The target is a phosphopantetheine attachment site protein from Amycolatopsis: MSEKTAVTPAELRAFVVDHVARTTGLPAGEVDPAQPISALGVDSVHAIDLVVACERFLGRPVPDDLLWRALSIDAMVEQLTGGQG

The starting binder is a 94-residue minibinder: SPEEAAADARLRRRLSKAVRFDFAEIVAEDPDAEEITEAFNDFMYGVERTAKTADEMIERISEFLERLARKYPVMDELLKPILEFKASHEARKQ

Predicted complex (target, then binder):
Amino acid sequence: MSEKTAVTPAELRAFVVDHVARTTGLPAGEVDPAQPISALGVDSVHAIDLVVACERFLGRPVPDDLLWRALSIDAMVEQLTGGQG
Amino acid sequence: SPEEAAADARLRRRLSKAVRFDFAEIVAEDPDAEEITEAFNDFMYGVERTAKTADEMIERISEFLERLARKYPVMDELLKPILEFKASHEARKQ
Repeated sequence: MSEKTAVTPAELRAFVVDHVARTTGLPAGEVDPAQPISALGVDSVHAIDLVVACERFLGRPVPDDLLWRALSIDAMVEQLTGGQG
Repeated sequence: SPEEAAADARLRRRLSKAVRFDFAEIVAEDPDAEEITEAFNDFMYGVERTAKTADEMIERISEFLERLARKYPVMDELLKPILEFKASHEARKQ
């Protein structure tokens, strides 16, 4: 019997910030979660990499939408943990 | 498995859209944009219709962009994120 605890918004935010920092080469403290991901220097191909990483972290598929680059990290976290489905 | 097939198809759709989007941004002001776009669109139409897996699509896109960048160096801007994605994708398979 396995028990799966839902990922919290704070946990997902930390995961996404760390991923974006590695992608862009920015220190994690310079990854502003209120700025659009595109403004942080993430192109659409790297955004797909982030989306796939988020699916693995959450254990479920996420919406098939190129608009992820236009969202901030905060907005992405809200959509993915707020019951958007 | 059906879940694996669905995930693969989803990844292929996401990759196709992302590559086309980044391509358009990269060539927008290039003096050779029309020539590059013609070659790119011809290639992408083919790979979208014939690639059976995300692995195949990634490999074919990488190889095409390597050749295209030899003639149009601006395409290195798209090749680099594709190669990084390929490496990340391979790492996830473990």

The site on the target is largely helical, with nonpolar V45, I48 and V52 lying among polar S44 and H46 and acidic D43, D49, E55 and D64. The binder faces it with helices 1 and 4. All structures here are computer predictions, and every outcome is calculated from their interfaces rather than measured. Each round makes replacements in the parent sequence, the best design up to that point, and is compared with it.

What happens with R92W, in the binder's helix 4?

Result: The variant is expected to be a weaker binder. Arginine forms a salt bridge with the target's D49 and lies against V52 and R56, whereas tryptophan reaches only R56. Losing the charge pair probably contributes.

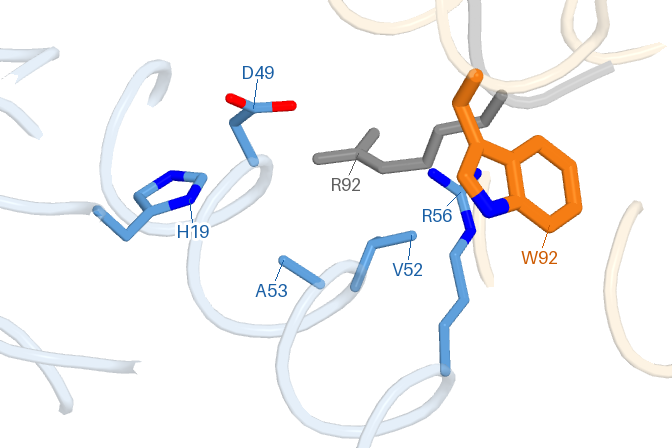
R92W near target D49, V52 and R56, with the old side chain in gray, the new one in orange and target residues in blue. Each close-up shows one of several predicted models, with close polar atoms joined by dashes; the discussion ignores those that don't recur across predictions.

How does the binder fare with K17R, A18G and F85Y together?

Result: A much weaker binder is predicted. R17 trades contact with the target's L66 for a hydrogen bond to the D64 backbone. Glycine gives up alanine's fit against target V45 and I48, and Y85 keeps V45 but loses I48 and D49. Thinner nonpolar packing is a plausible cause, though no single replacement can be blamed.

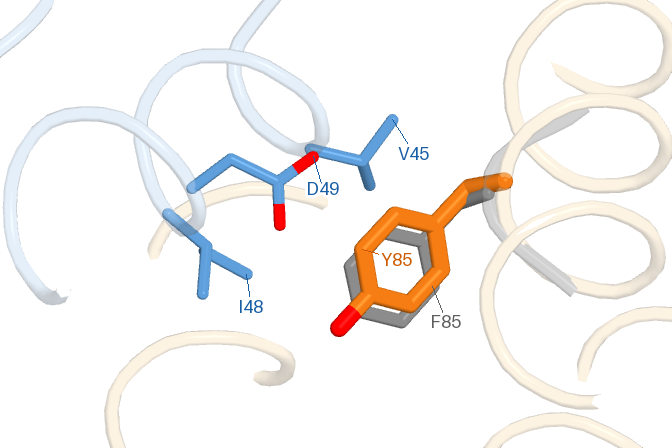
F85Y with target V45, I48 and D49, the old binder superimposed on the new pose.

What about K17I alone, in helix 1?

Result: This too is expected to bind far more weakly. The side chain moves from the target's L66 to V51 and D64, while the binder's P81 loses target V45. The binder may be sitting differently, but these contacts do not fully explain the drop.

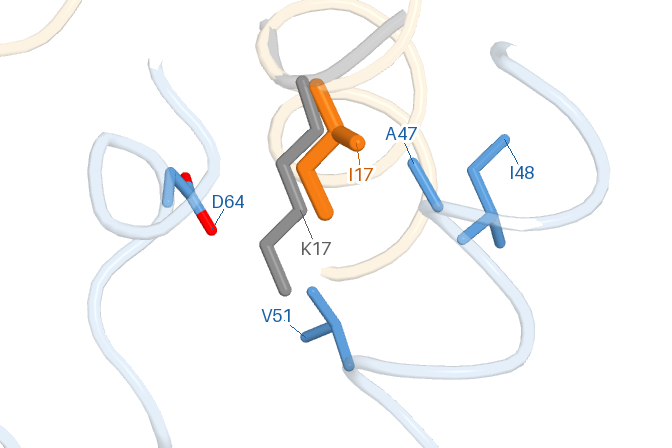
K17I with target I48, V51 and D64, the old binder overlaid on the new pose.

Suppose the replacements are A18V, P81S and R92Y?

Result: Predicted binding is about the same, and the parent sequence stays. V18 adds the target's L67 to alanine's contacts, and the binder's K17 picks up target D64 and W68. Meanwhile, S81 loses target D43 and Y92 lacks the salt bridge to D49. Gains and losses may cancel.

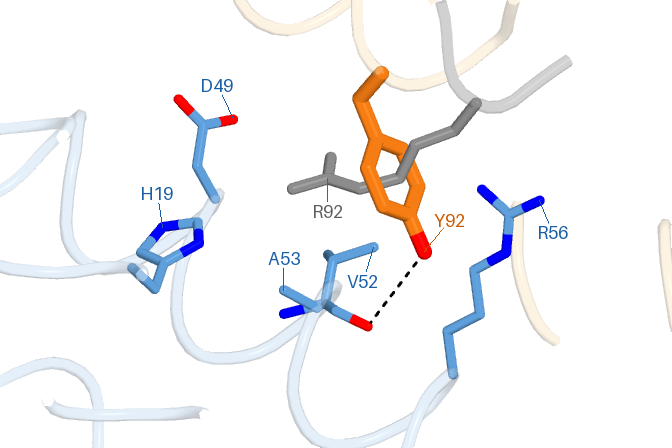
R92Y beside target D49, A53 and R56.

What does L11K do in helix 1?

Result: The expectation is a much weaker binder. Leucine only grazes the target's I48 and V52, yet with lysine the complex can no longer be modelled reliably. A charge may be unwelcome beside these nonpolar side chains.

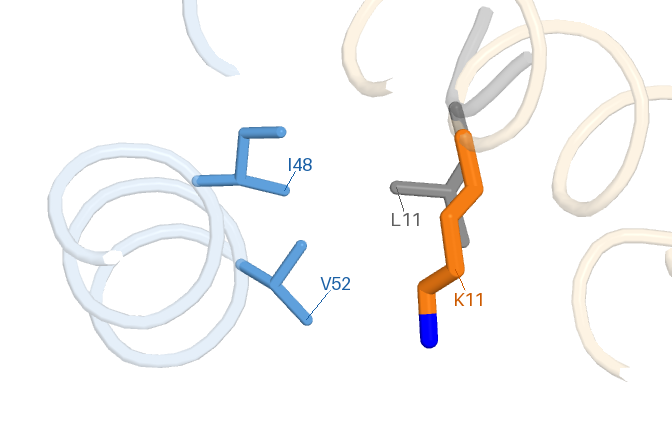
L11K near target I48 and V52.

And A18T, further along the same helix?

Result: Binding is predicted to be far weaker. Alanine nestles against the target's S44, V45 and I48, while threonine yields no dependable placement of the binder. Similarly shaped valine was tolerated alongside other replacements, so the hydroxyl is a likelier problem than size.

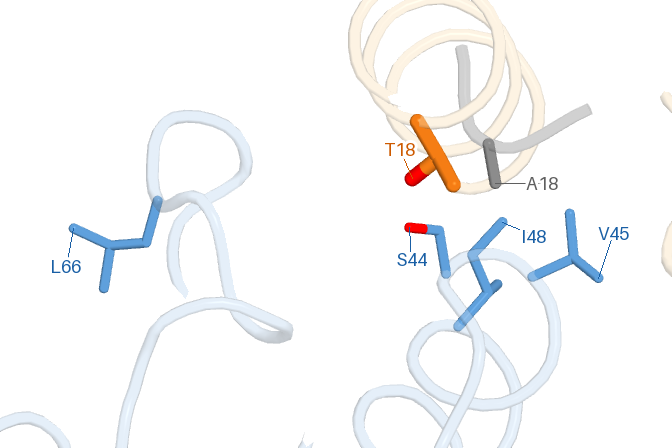
A18T among target S44, V45 and I48.

How do P81L and R92D work out in helix 4?

Result: The pair is expected to make a weaker binder. L81 retains the target's D43 but leaves V45. D92 hardly reaches target R56 and puts a negative charge where arginine paired with D49. Either change could be responsible.

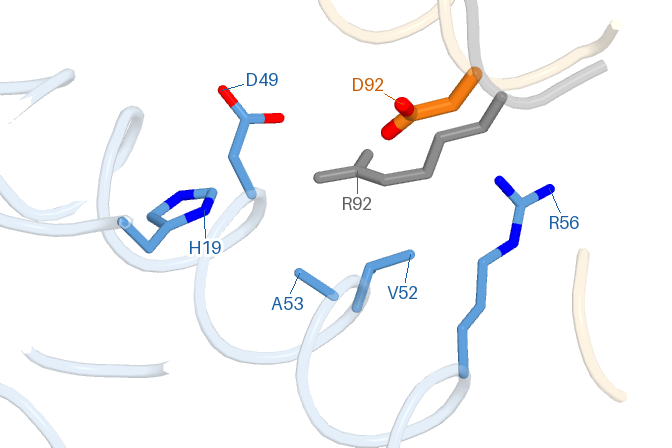
R92D near target D49, V52 and R56.

What follows from reversing a charge with E84K?

Result: The modelled binder is much weaker. Glutamate hydrogen-bonds to the target's H46; lysine merely rests against that ring and bonds to the T23 backbone instead. The binder's P81 and R92 also lose some packing. This suggests that H46 prefers a hydrogen-bond acceptor, which lysine's side chain cannot supply.

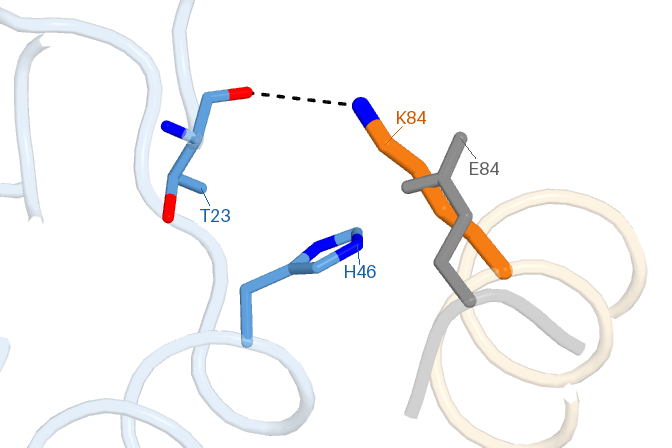
E84K with target T23 and H46.

What if helix 1 takes R14W, V19K and E25M?

Result: A far weaker binder is expected. In the parent sequence, R14 forms salt bridges with the target's E55 and D64, E25 pairs with target R69, and V19 just brushes V45. The new side chains can form none of those bridges, a possible cause, but the modelled complex is too uncertain to show their contacts.

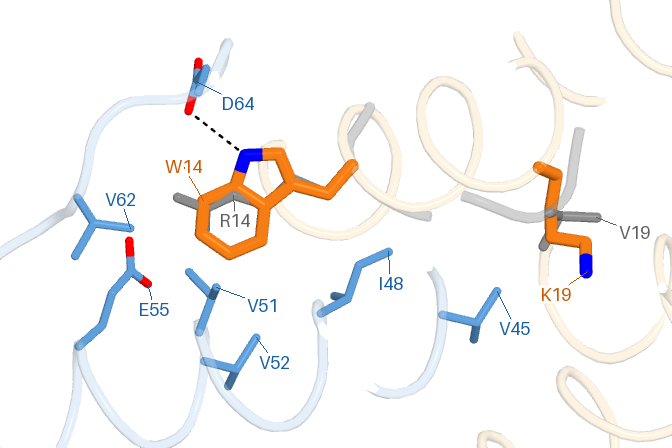
R14W and V19K with target V45, I48, E55 and D64.

How does E84D fare in helix 4?

Result: It is expected to be a stronger binder and becomes the parent sequence. Aspartate keeps the hydrogen bond to the target's H46 and now also lies snugly against it. Being one carbon shorter, it may hold the same acidic group closer and with less freedom of movement.

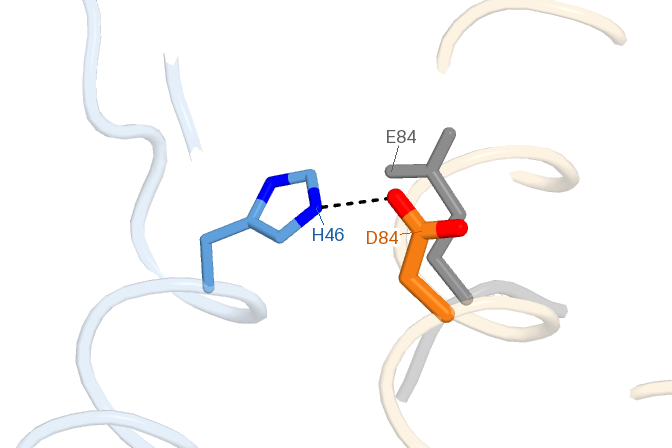
E84D beside target H46.

With D84 in place, what comes of R14H, D22N and R92Y?

Result: Predicted binding falls sharply. The replacements remove the arginines that pair with the target's E55 and D49, and alter D22, which hydrogen-bonds to S44 and the backbone of S44 and V45. No trustworthy arrangement of the complex emerges. Y92 was tolerated in another combination, so suspicion leans toward the other two.

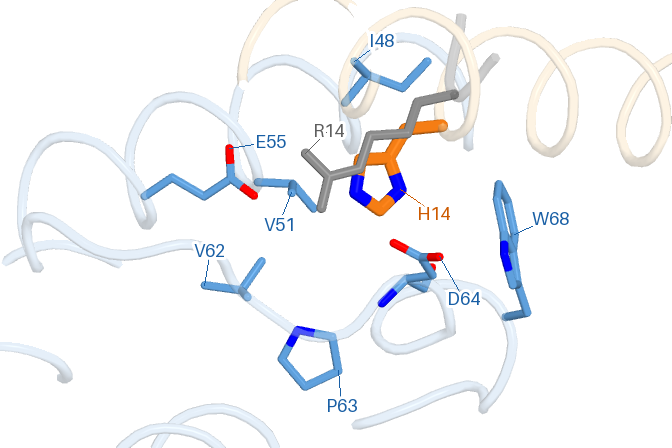
R14H near target I48, E55, V62 and D64.

Where do R14Y, A18V and I82L lead?

Result: They are expected to give a much weaker binder. Y14 spreads across the target from I48 to L67, but its salt bridge with E55 becomes a hydrogen bond. V18 adds target I48, L67 and W68, while L82 nearly loses V45 and the binder's F21 leaves S44. Broader contact apparently cannot make up for what is lost.

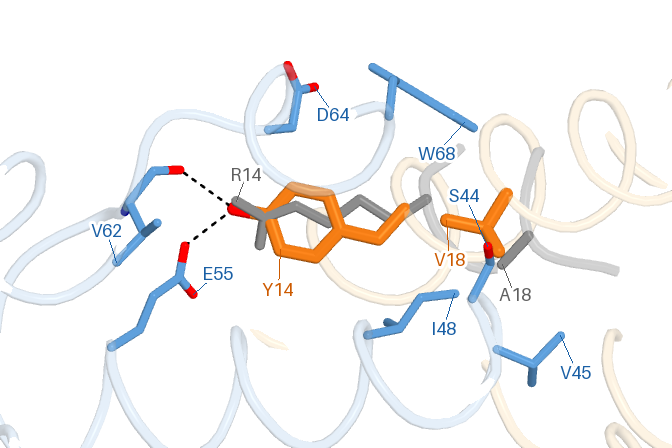
R14Y and A18V with target V45, I48, E55 and W68.

What is the effect of F21K with S88N?

Result: A stronger binder is predicted, and both replacements join the parent sequence. K21 has less contact with the target's S44 than phenylalanine did. N88 preserves serine's hydrogen bond to target D49 and adds packing there. The binder's R14, L15 and K17 also gain target L67, I48 and W68, respectively. Helix 1 may be settling closer, though neither replacement is tested alone.

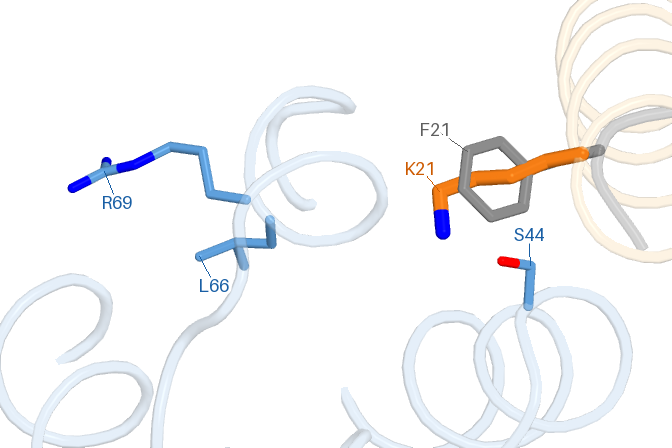
F21K near target S44, L66 and R69.

What do R14F and R92L do together?

Result: This variant is expected to be a weaker binder. F14 still touches the target's I48 and L67 but loses the salt bridges to E55 and D64 and the hydrogen bond to the V62 backbone. L92 gives up target D49 and V52 for R56. The binder's R10 takes over the bonds to V62 and D64, which may soften the loss.

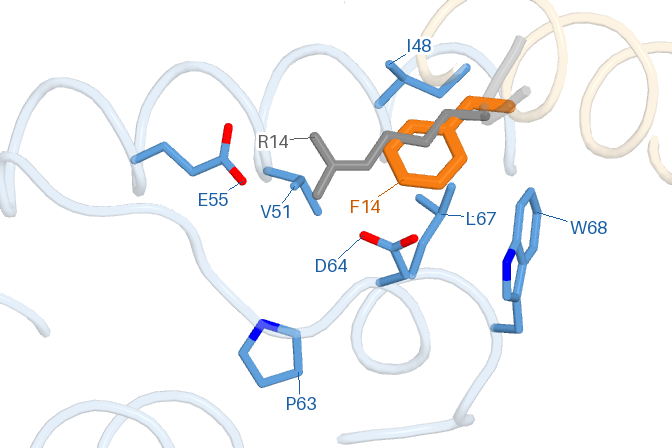
R14F with target I48, E55, D64 and L67.

How about L11M, K17F and P81S?

Result: The expectation is a stronger binder, and all three enter the parent sequence. Flexible M11 settles against the target's I48, which leucine scarcely reached. F17 touches target L67 as well as W68, a nonpolar surface suited to an aromatic ring. S81 gives up proline's contact with target H46, keeps V45 and donates a hydrogen bond to D43, which proline cannot do. Any of these could account for the gain.

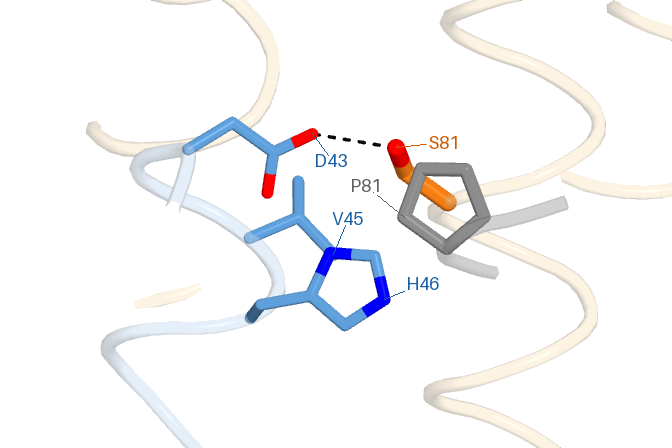
P81S with target D43, V45 and H46.

What happens with M11Q, F85Y and R92H?

Result: Binding is predicted to weaken, so the parent sequence stands. Polar Q11 loses the target's I48, and Y85 keeps V45 and I48 but leaves D49. H92 hydrogen-bonds to target R56 in place of arginine's contacts with D49 and V52. Reduced hold on I48 and D49 is a likely explanation.

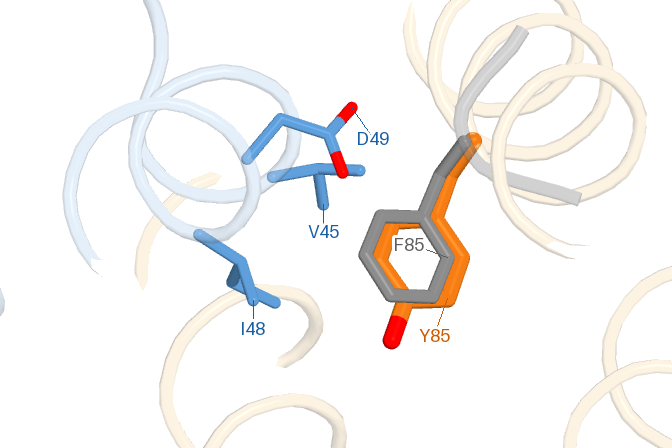
F85Y with target V45, I48 and D49.

The best design overall carries L11M, K17F, F21K, P81S, E84D and S88N. It is expected to be a much stronger binder than the starting design, and its interface is modelled with confidence: SPEEAAADARMRRRLSFAVRKDFAEIVAEDPDAEEITEAFNDFMYGVERTAKTADEMIERISEFLERLARKYPVMDELLKSILDFKANHEARKQ

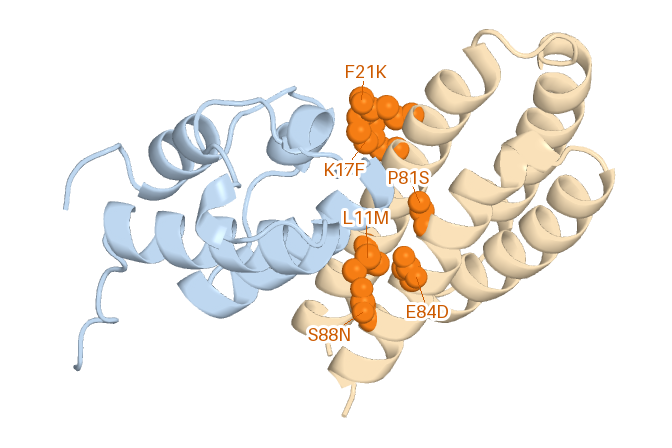
The whole final complex, with the target in pale blue, the binder in pale orange and the side chains that differ from the start as orange spheres.

What, then, does this target want? The predictions favor nonpolar cover for its V45 and I48, supplied by the binder's M11, L15, A18, I82 and F85. The binder's F17 extends that cover to target L67 and W68, although isoleucine at 17 fares badly.

Around this core, they favor polar partners matched to the target. The binder's R10, R13 and R14 meet target E55 and D64, and D22 hydrogen-bonds to target S44 and the neighboring backbone. In helix 4, S81 bonds to target D43, the short acidic D84 to H46, and N88 and R92 to D49. Of the gains, only that from D84 is shown in isolation.

The predictions argue against lysine at binder positions 11 and 84, threonine at 18 and tryptophan at 92. With less certainty, since these changes come in combinations, they also discourage glycine at 18, tyrosine at 85 and exchanging R14 for an aromatic ring, even one that touches more of the target.